Variants of a minibinder against a Paenibacillus regulatory protein

The target is the alginate biosynthesis regulatory protein from Paenibacillus.

Target sequence, possibly a single domain: MKAIVIDDENPALMQMQRLIHRDGRLEIAGAYTQAQDALDQWASCEADIVFLDIEMPGMNGLEAGKRLQQLDPDVHIVYVTAYNDHILASVHEGDVYLLKPVDPQRFQQTVTVLQRRIAHKKPN

Starting binder sequence: MSEKEIVAEILREVFERLLEEAKASLSGFPKEDVEEFDRLMREDFRKILRKALRYVGSPLPPLVENFRPHILMAIEIYIDELKKKKAAR

The two are predicted to dock like this:
């Protein structure tokens, strides 16, 4: 399984890459501080999963997520956000969210769920 | 002072204390590396603060509550990078 990470904060981008590496189930196909760069390179990344910061200047993560879904309806987006659980529950039914700073245990649980969803659709 | 200005001063004080504690732990590192660490942390603090202040006065006070652990995560990341750099020398 391949993932990309999109976050304008350098430490958060690096933390996500470290979490992915430590977990070991995902290959990093790209890391971007600008959502537009990820959109421009989407086809070449061949990514299954996107970890996407909502609070970015310019194109926010909700807009970037919609554009990625238009490019690839099968993409699995994990929104990484500072919003509390109340707003997450009311805004995007069925979406997967991680609260910043990302807890390693919640990250591992999220990847386990995504791994099962992807294995159902695209058996290796 | 406005609510945002009060929160900004509080968060800045938290940041400065955490940054100075972290820098004190780096006494064995080259001065130029500690100065770069300070610069990078201050650049990231401005981004994190701007995001935290967006939600002051709303019913959704999320990043303000997570500010300290967010700053501590950034410190940990940059210190680990410094340790890798020192070990490579």
């Amino acid at each position: 399984m391949k993932a990309i990470v999109i976050d304008d904060e350098n430490p958060a981008l690096m933390q996500m890459q470290r979490l992915i590496h430590r977990d070991g189930r995902l290959e990093i196909a790209g890391a971007y501080t600008q959502a537009q760069d990820a959109l421009d390179q989407w086809a070449s990344c061949e990514a299954d999963i996107v970890f996407l910061d909502i609070e970015m200047p310019g194109m926010n993560g909700l807009e970037a997520g919609k554009r990625l879904q238009q490019l690839d309806p099968d993409v699995h987006i994990v929104y990484v956000t500072a919003y509390n659980d109340h707003i997450l529950a009311s805004v995007h039914e069925g979406d997967v969210y991680l609260l910043k700073p990302v807890d390693p245990q919640r990250f591992q649980q999220t990847v386990t769920v995504l791994q099962r969803r992807i294995a159902h659709k695209k058996p290796n | 002072m406005s609510e945002k200005e009060i929160v900004a001063e509080i968060l800045r004080e938290v940041f400065e204390r955490l940054l100075e504690e972290a820098k004190a732990s780096l006494s064995g590192f080259p001065k130029e590396d500690v100065e770069e660490f300070d610069r990078l942390m201050r650049e990231d603090f401005r981004k994190i603060l701007r995001k935290a202040l967006r939600y002051v006065g709303s019913p959704l006070p999320p990043l303000v509550e997570n500010f300290r652990p967010h700053i501590l995560m950034a410190i940990e990341i940059y210190i680990d990078e410094l340790k890798k750099k020192k070990a490579a020398r």

All structures and binding outcomes here are computed predictions, not measurements.

The first mutant carries the binder edit His70Gln. Its complex with the target is predicted to be less tight than that of the reference, meaning the best design so far, here the starting binder. His70, on the binder's third helix, hydrogen-bonds to target Glu9 and rests against target Lys100. The mutant cannot be placed reliably on the target, so what glutamine does instead is unknown. His70 stays.

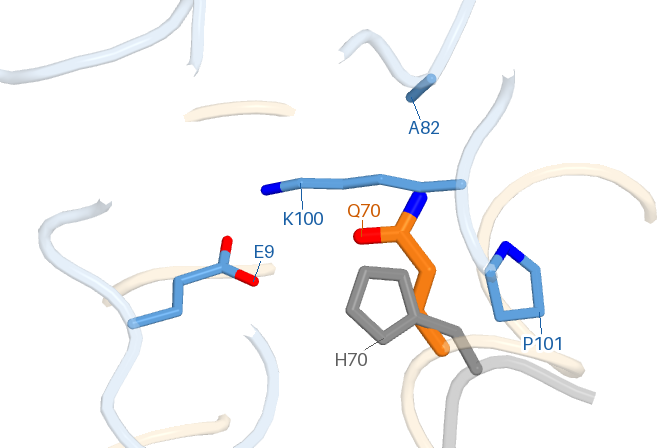
His70Gln with target Glu9, Ala82, Lys100 and Pro101, showing the old side chain in gray, the new one in orange and target residues in blue. These views use one predicted model apiece and draw its polar contacts as dashes; the discussion ignores those that don't recur across predictions.

The Arg54Leu mutant is a stronger predicted binder than the reference. On the second helix, Arg54 only grazes target Glu55, whereas leucine settles against it. Nearby, binder Arg50 gains a salt bridge to target Asp8 and contact with Pro57, and binder Lys51 gains a bridge to target Asp7. Even an acidic residue has carbon atoms to pack against, which may explain why leucine suits this spot. This mutant becomes the reference.

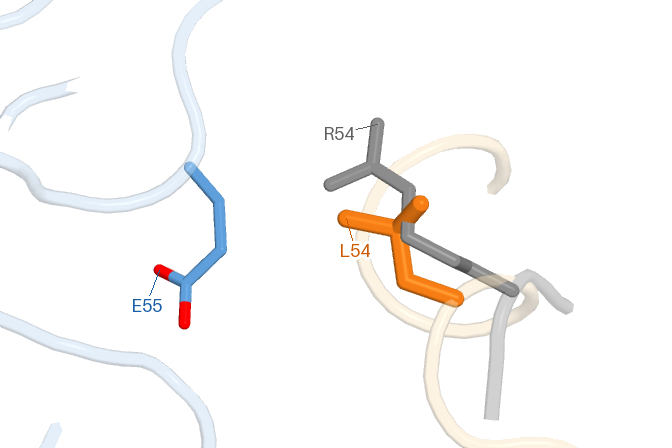
Arg54Leu beside target Glu55.

Next is Asn66Ile, for which predicted binding deteriorates sharply. Asn66, on the third helix, hydrogen-bonds to the backbone of target Ala82 and lies against target Tyr83. An isoleucine side chain cannot make that bond, a plausible cause, although the mutant gives no dependable pose to inspect. The reference is unchanged.

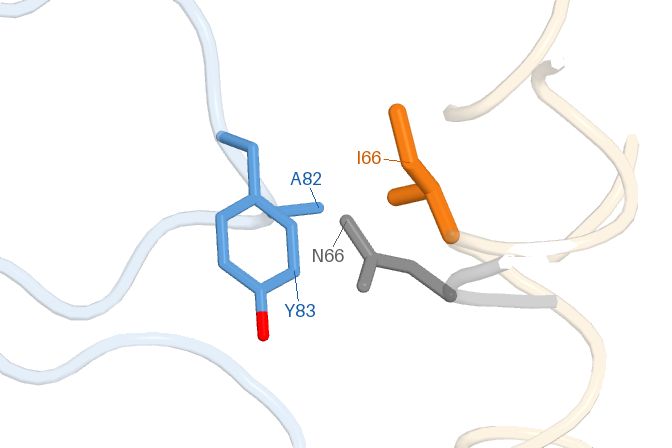
Asn66Ile with target Ala82 and Tyr83.

The Asp44Ser mutant is one to keep, as it is predicted to bind far better. Asp44, on the second helix, sits against target Pro11. Serine hardly reaches that proline, while binder Phe67 gains contact with target Ala82. These contacts do little to explain so large a gain; removing a negative charge near the target's acidic Asp8 and Glu9 may matter more. Ser44 joins the reference.

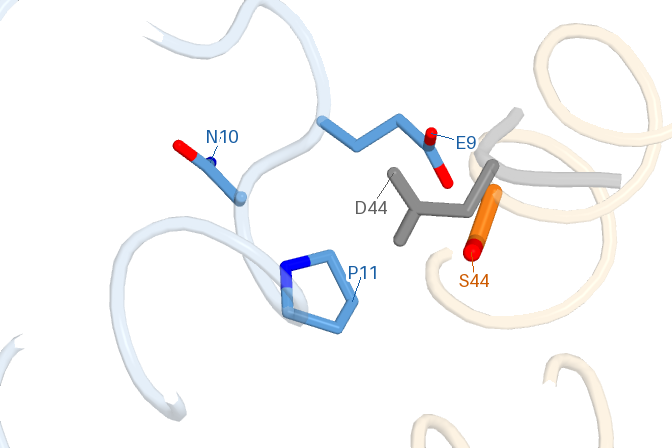
Asp44Ser with target Glu9, Asn10 and Pro11.

With Lys51Arg, the modelled association with the target seems to weaken. Lys51, on the second helix, forms salt bridges with target Asp7, Asp8, Glu9 and Asp53. Arginine keeps these, but both it and binder Lys47 lack the earlier packing against Glu9, though binder Ser44 and Arg50 gain contacts. The broader arginine tip may fit this acidic cluster less well, even with the same charge. Lys51 stays.

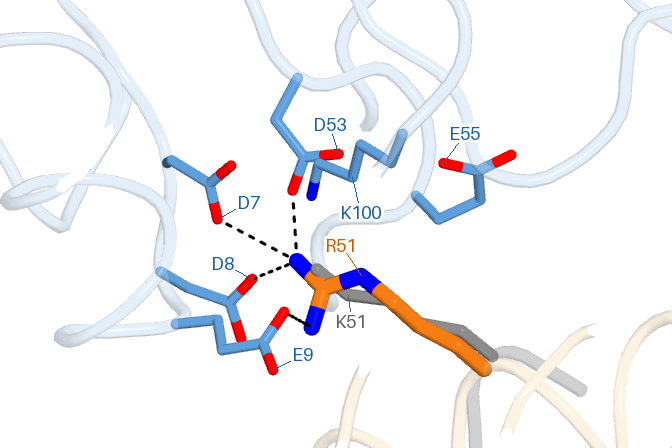
Lys51Arg with target Asp7, Asp8, Glu9, Asp53, Glu55 and Lys100.

Following Arg50Ile, the binder is expected to hold the target far less tightly. Arg50 reaches from the second helix to target Pro57. Isoleucine finds no lasting contact, and binder Leu54 also loses its packing against target Glu55. A short, branched side chain probably cannot span the gap, and the edit is discarded.

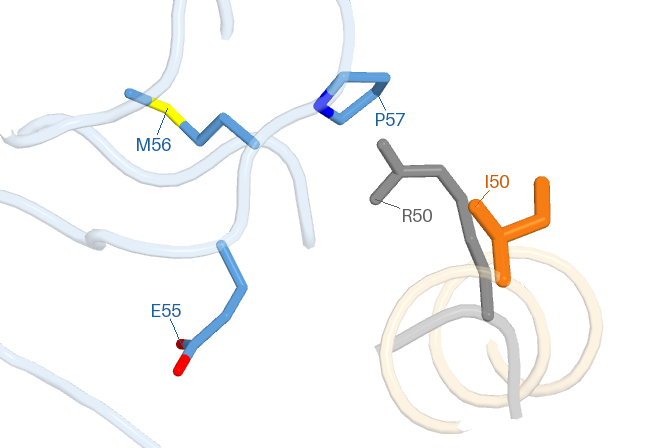
Arg50Ile with target Glu55, Met56 and Pro57.

The Leu54Arg mutant forms a looser predicted complex than the reference. This reversal trades leucine's packing against target Glu55 for glancing contacts with target Glu55, Met56 and Pro57. It agrees with the earlier comparison and shows that nearby opposite charges do not guarantee a salt bridge. Leu54 remains.

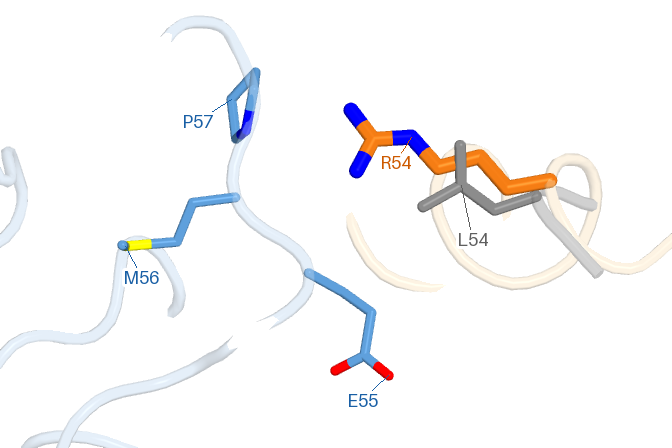
Leu54Arg with target Glu55, Met56 and Pro57.

The Pro62Ile mutant is about equal to the reference in predicted binding. Pro62, on the third helix, only brushes target Tyr83, while isoleucine packs against it. A nonpolar side chain is a reasonable partner for an aromatic ring, but the added contact brings no clear benefit, so Pro62 is retained.

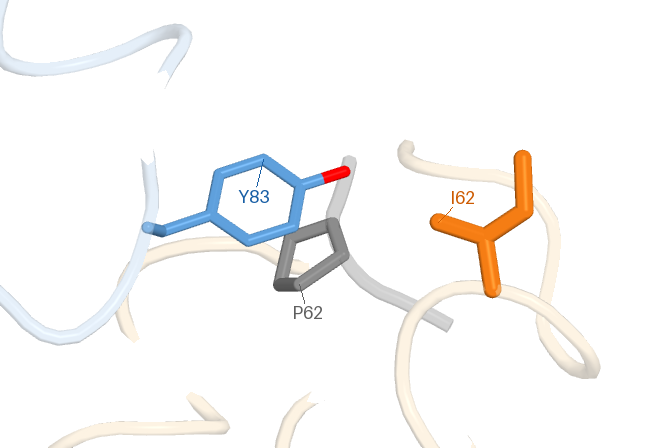
Pro62Ile beside target Tyr83, with the old binder laid onto the new pose.

For Glu21Arg + His70Gln, predicted binding improves on the reference. Position 21, on the first helix, has no stable target contact before or after. His70 now lies against target Lys100 without its earlier bond to Glu9. Glutamine keeps that contact, touches target Ala82 and hydrogen-bonds to its backbone, and binder Ser44 gains packing against target Pro11. Arg21 might help through overall charge, but neither edit can take the credit: Glu21Arg is not tested alone, and His70Gln alone fares worse in the starting binder. Both are carried forward.

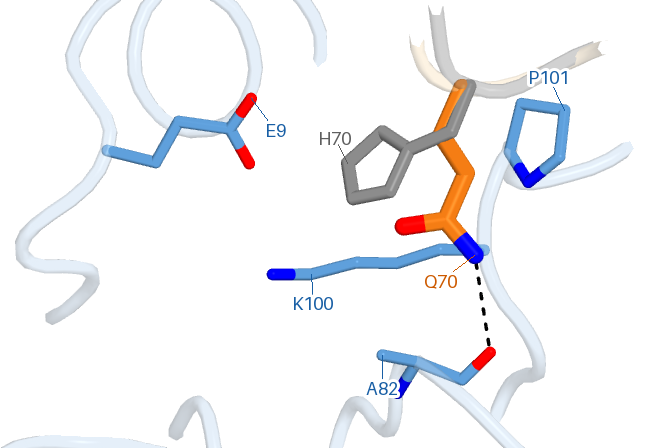
His70Gln with target Glu9, Ala82, Lys100 and Pro101.

The Tyr55Leu mutant is one to drop, with far worse predicted binding. The binder's Tyr55, on the second helix, hydrogen-bonds to the target's Glu55 and packs against that residue, Tyr83 and Asp85. Leucine loses the bond and the Asp85 contact. Binder Asn66 and Gln70 also lose contacts with target Tyr83 and Ala82, respectively, though binder Pro61 gains one with target Asn84. Tyrosine's ring and hydroxyl together appear to support this region.

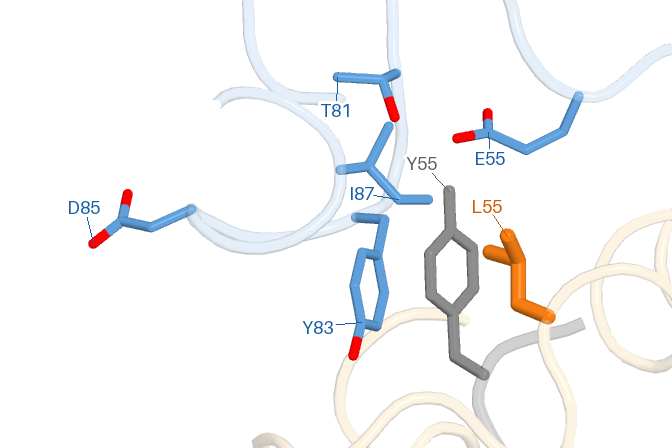
Tyr55Leu with target Glu55, Thr81, Tyr83, Asp85 and Ile87.

With Pro69Ala, the computed association seems to improve. Both residues sit against target Pro101, and the differences lie elsewhere. Binder Lys51 reaches target Ala82, and binder Leu63 and Asn66 gain backbone-mediated hydrogen bonds with target Tyr83 and Lys100, respectively, while binder Ser58 and Gln70 shed some packing. Alanine restores a backbone NH that proline lacks, which may let the third helix settle more favorably. This mutant becomes the reference.

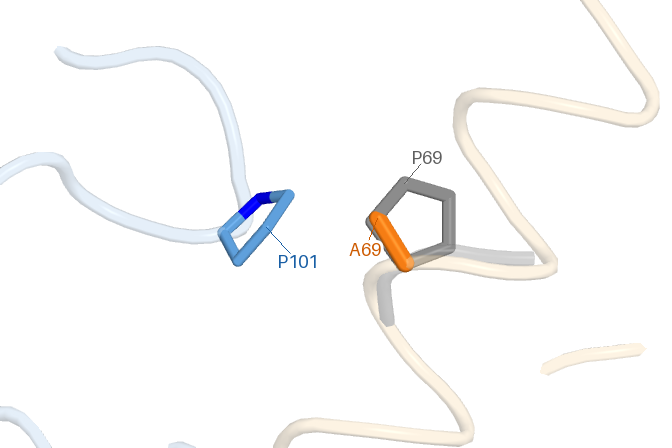
Pro69Ala beside target Pro101.

Following Asn66Ser, the binder is predicted to bind less tightly. Asn66 touches target Tyr83 and bonds to the backbone of target Lys100; serine bonds to the backbone of target Ala82 instead. Despite some new contacts elsewhere, binder Lys51 loses its salt bridge to target Glu9, and binder Leu63 its bond to Tyr83. Taken with the isoleucine result, this suggests that both polarity and reach matter. Asn66 stays.

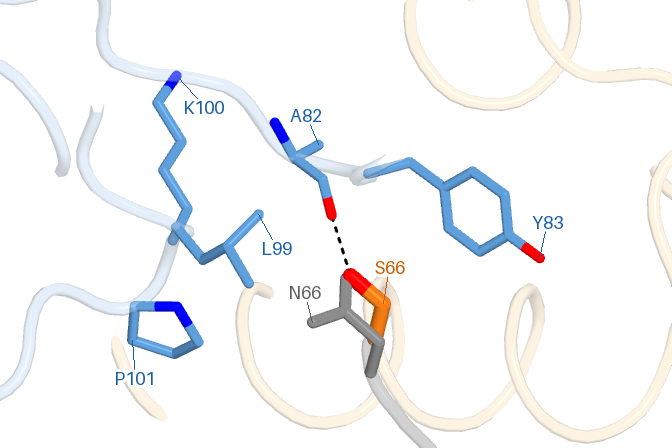
Asn66Ser with target Ala82, Tyr83, Leu99, Lys100 and Pro101.

The Arg50Val + Asp80Asn mutant makes a far weaker predicted complex than the reference. Valine gives up Arg50's salt bridge to target Asp8 and its contact with Pro57. On the third helix, neutral Asn80 loses Asp80's bridge to target Arg18, and binder Glu81 loses its own as well. Charge pairs vanish at two separate sites, so the cost cannot be assigned to either edit. Neither is kept.

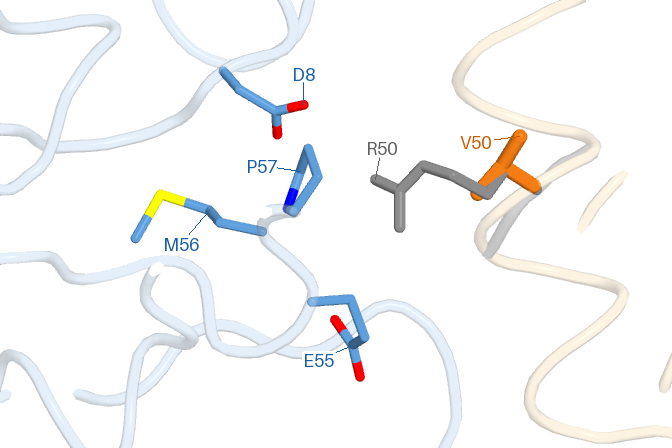
Arg50Val with target Asp8, Glu55, Met56 and Pro57.

The Ser44Ala mutant is essentially no different from the reference in predicted binding. Both small side chains rest against target Pro11, so serine's hydroxyl appears dispensable. This fits the idea that the earlier gain here comes from removing aspartate. The reference keeps Ser44.

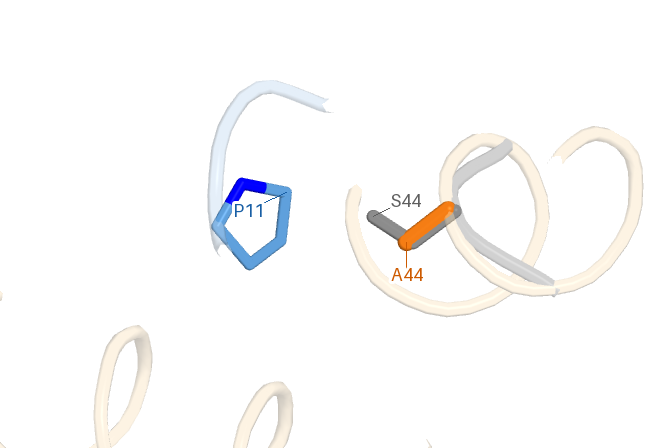
Ser44Ala beside target Pro11.

For Ile77Met + Tyr78Arg, computed binding falls far below the reference. On the third helix, Ile77 nestles among target Pro11, Met14, Gln15 and Arg18, and Tyr78 also covers Pro11. The mutant has no trustworthy placement. A more flexible side chain and a new charge could each disturb this largely nonpolar packing, but their effects cannot be separated. Both edits are set aside.

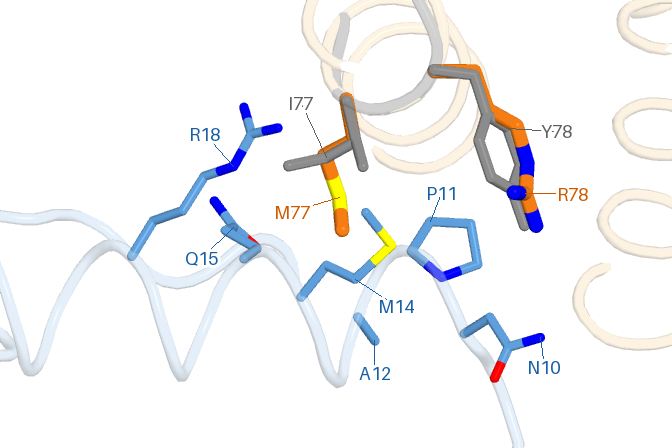
Ile77Met + Tyr78Arg laid onto the earlier design's pose, with target Pro11, Met14, Gln15 and Arg18.

The Met73Arg mutant is dropped, as it is predicted to bind worse. Met73, on the third helix, contacts target Pro11, Ala12, Gln15 and Pro101. Arginine adds a hydrogen bond to the backbone of target Val102 but leaves Pro11 and Ala12, and binder Gln70 loses touch with Pro101. The new bond apparently does not repay the lost hydrophobic packing.

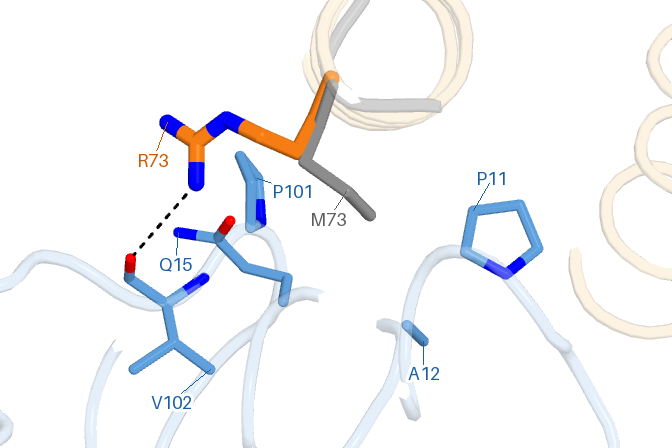
Met73Arg with target Pro11, Ala12, Gln15, Pro101 and Val102.

With Arg50Lys, the modelled association seems to deteriorate. Lysine preserves the charge, yet holds neither the salt bridge to target Asp8 nor the contact with target Pro57, and binder Gln70 slips off target Pro101. As with isoleucine and valine, the likely shortfall is the lack of arginine's reach and broad, flat tip. Arg50 stays.

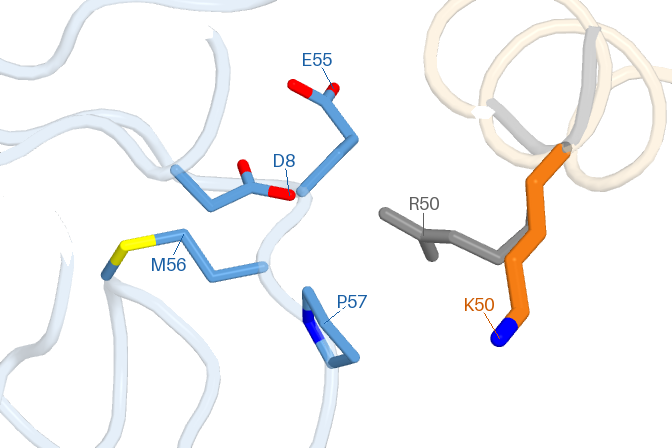
Arg50Lys with target Asp8, Glu55, Met56 and Pro57.

Following Ile48His + Tyr55Thr, the binder is expected to bind far less tightly. On the second helix, Ile48 only skims target Glu9, while Tyr55 bonds to target Glu55 and packs against it, Tyr83 and Ile87. No reliable pose emerges for the mutant. The result is consistent with that of Tyr55Leu, but His48 may contribute too. Neither edit is carried forward.

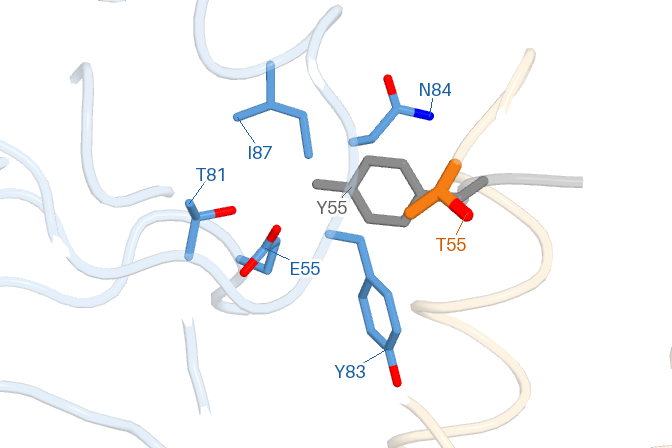
Tyr55Thr with target Glu55, Thr81, Tyr83, Asn84 and Ile87.

The best design overall carries Glu21Arg + Asp44Ser + Arg54Leu + Pro69Ala + His70Gln. It is predicted to bind far better than the starting binder, with a confidently modelled interface.

Final sequence: MSEKEIVAEILREVFERLLERAKASLSGFPKEDVEEFDRLMRESFRKILRKALLYVGSPLPPLVENFRAQILMAIEIYIDELKKKKAAR

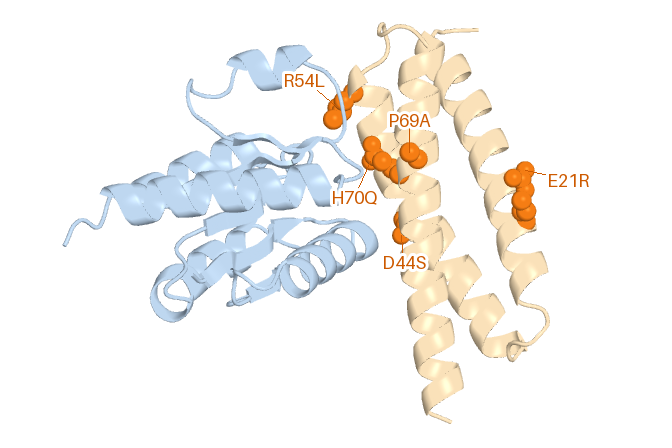
The whole final complex, with the target in pale blue, the binder in pale orange and side chains that differ from the start as orange spheres.

On the binder's second helix, the predictions favor specific positive side chains facing the target's acidic residues: lysine at 51 for Asp7, Asp8, Glu9 and Asp53, and arginine at 50 for Asp8 and nearby Pro57. They also favor leucine at 54 against target Glu55, tyrosine at 55 spanning target Glu55 and Tyr83, and a small neutral residue, serine or alanine, at 44.

On the third helix, they favor asparagine at 66 for bonding to the target's backbone and alanine over proline at 69. Glutamine at 70 also bonds to the backbone, but is favored only in the later design alongside Arg21. Binder Met73, Ile77 and Tyr78 supply hydrophobic cover around target Pro11, and binder Asp80 and Glu81 pair with target Arg18, although of these only Met73 is tested alone. The predictions argue against swapping lysine and arginine at 50 or 51, shortening the side chains at 50, 55 or 66, and placing aspartate at 44, isoleucine at 66, or arginine at 54 or 73.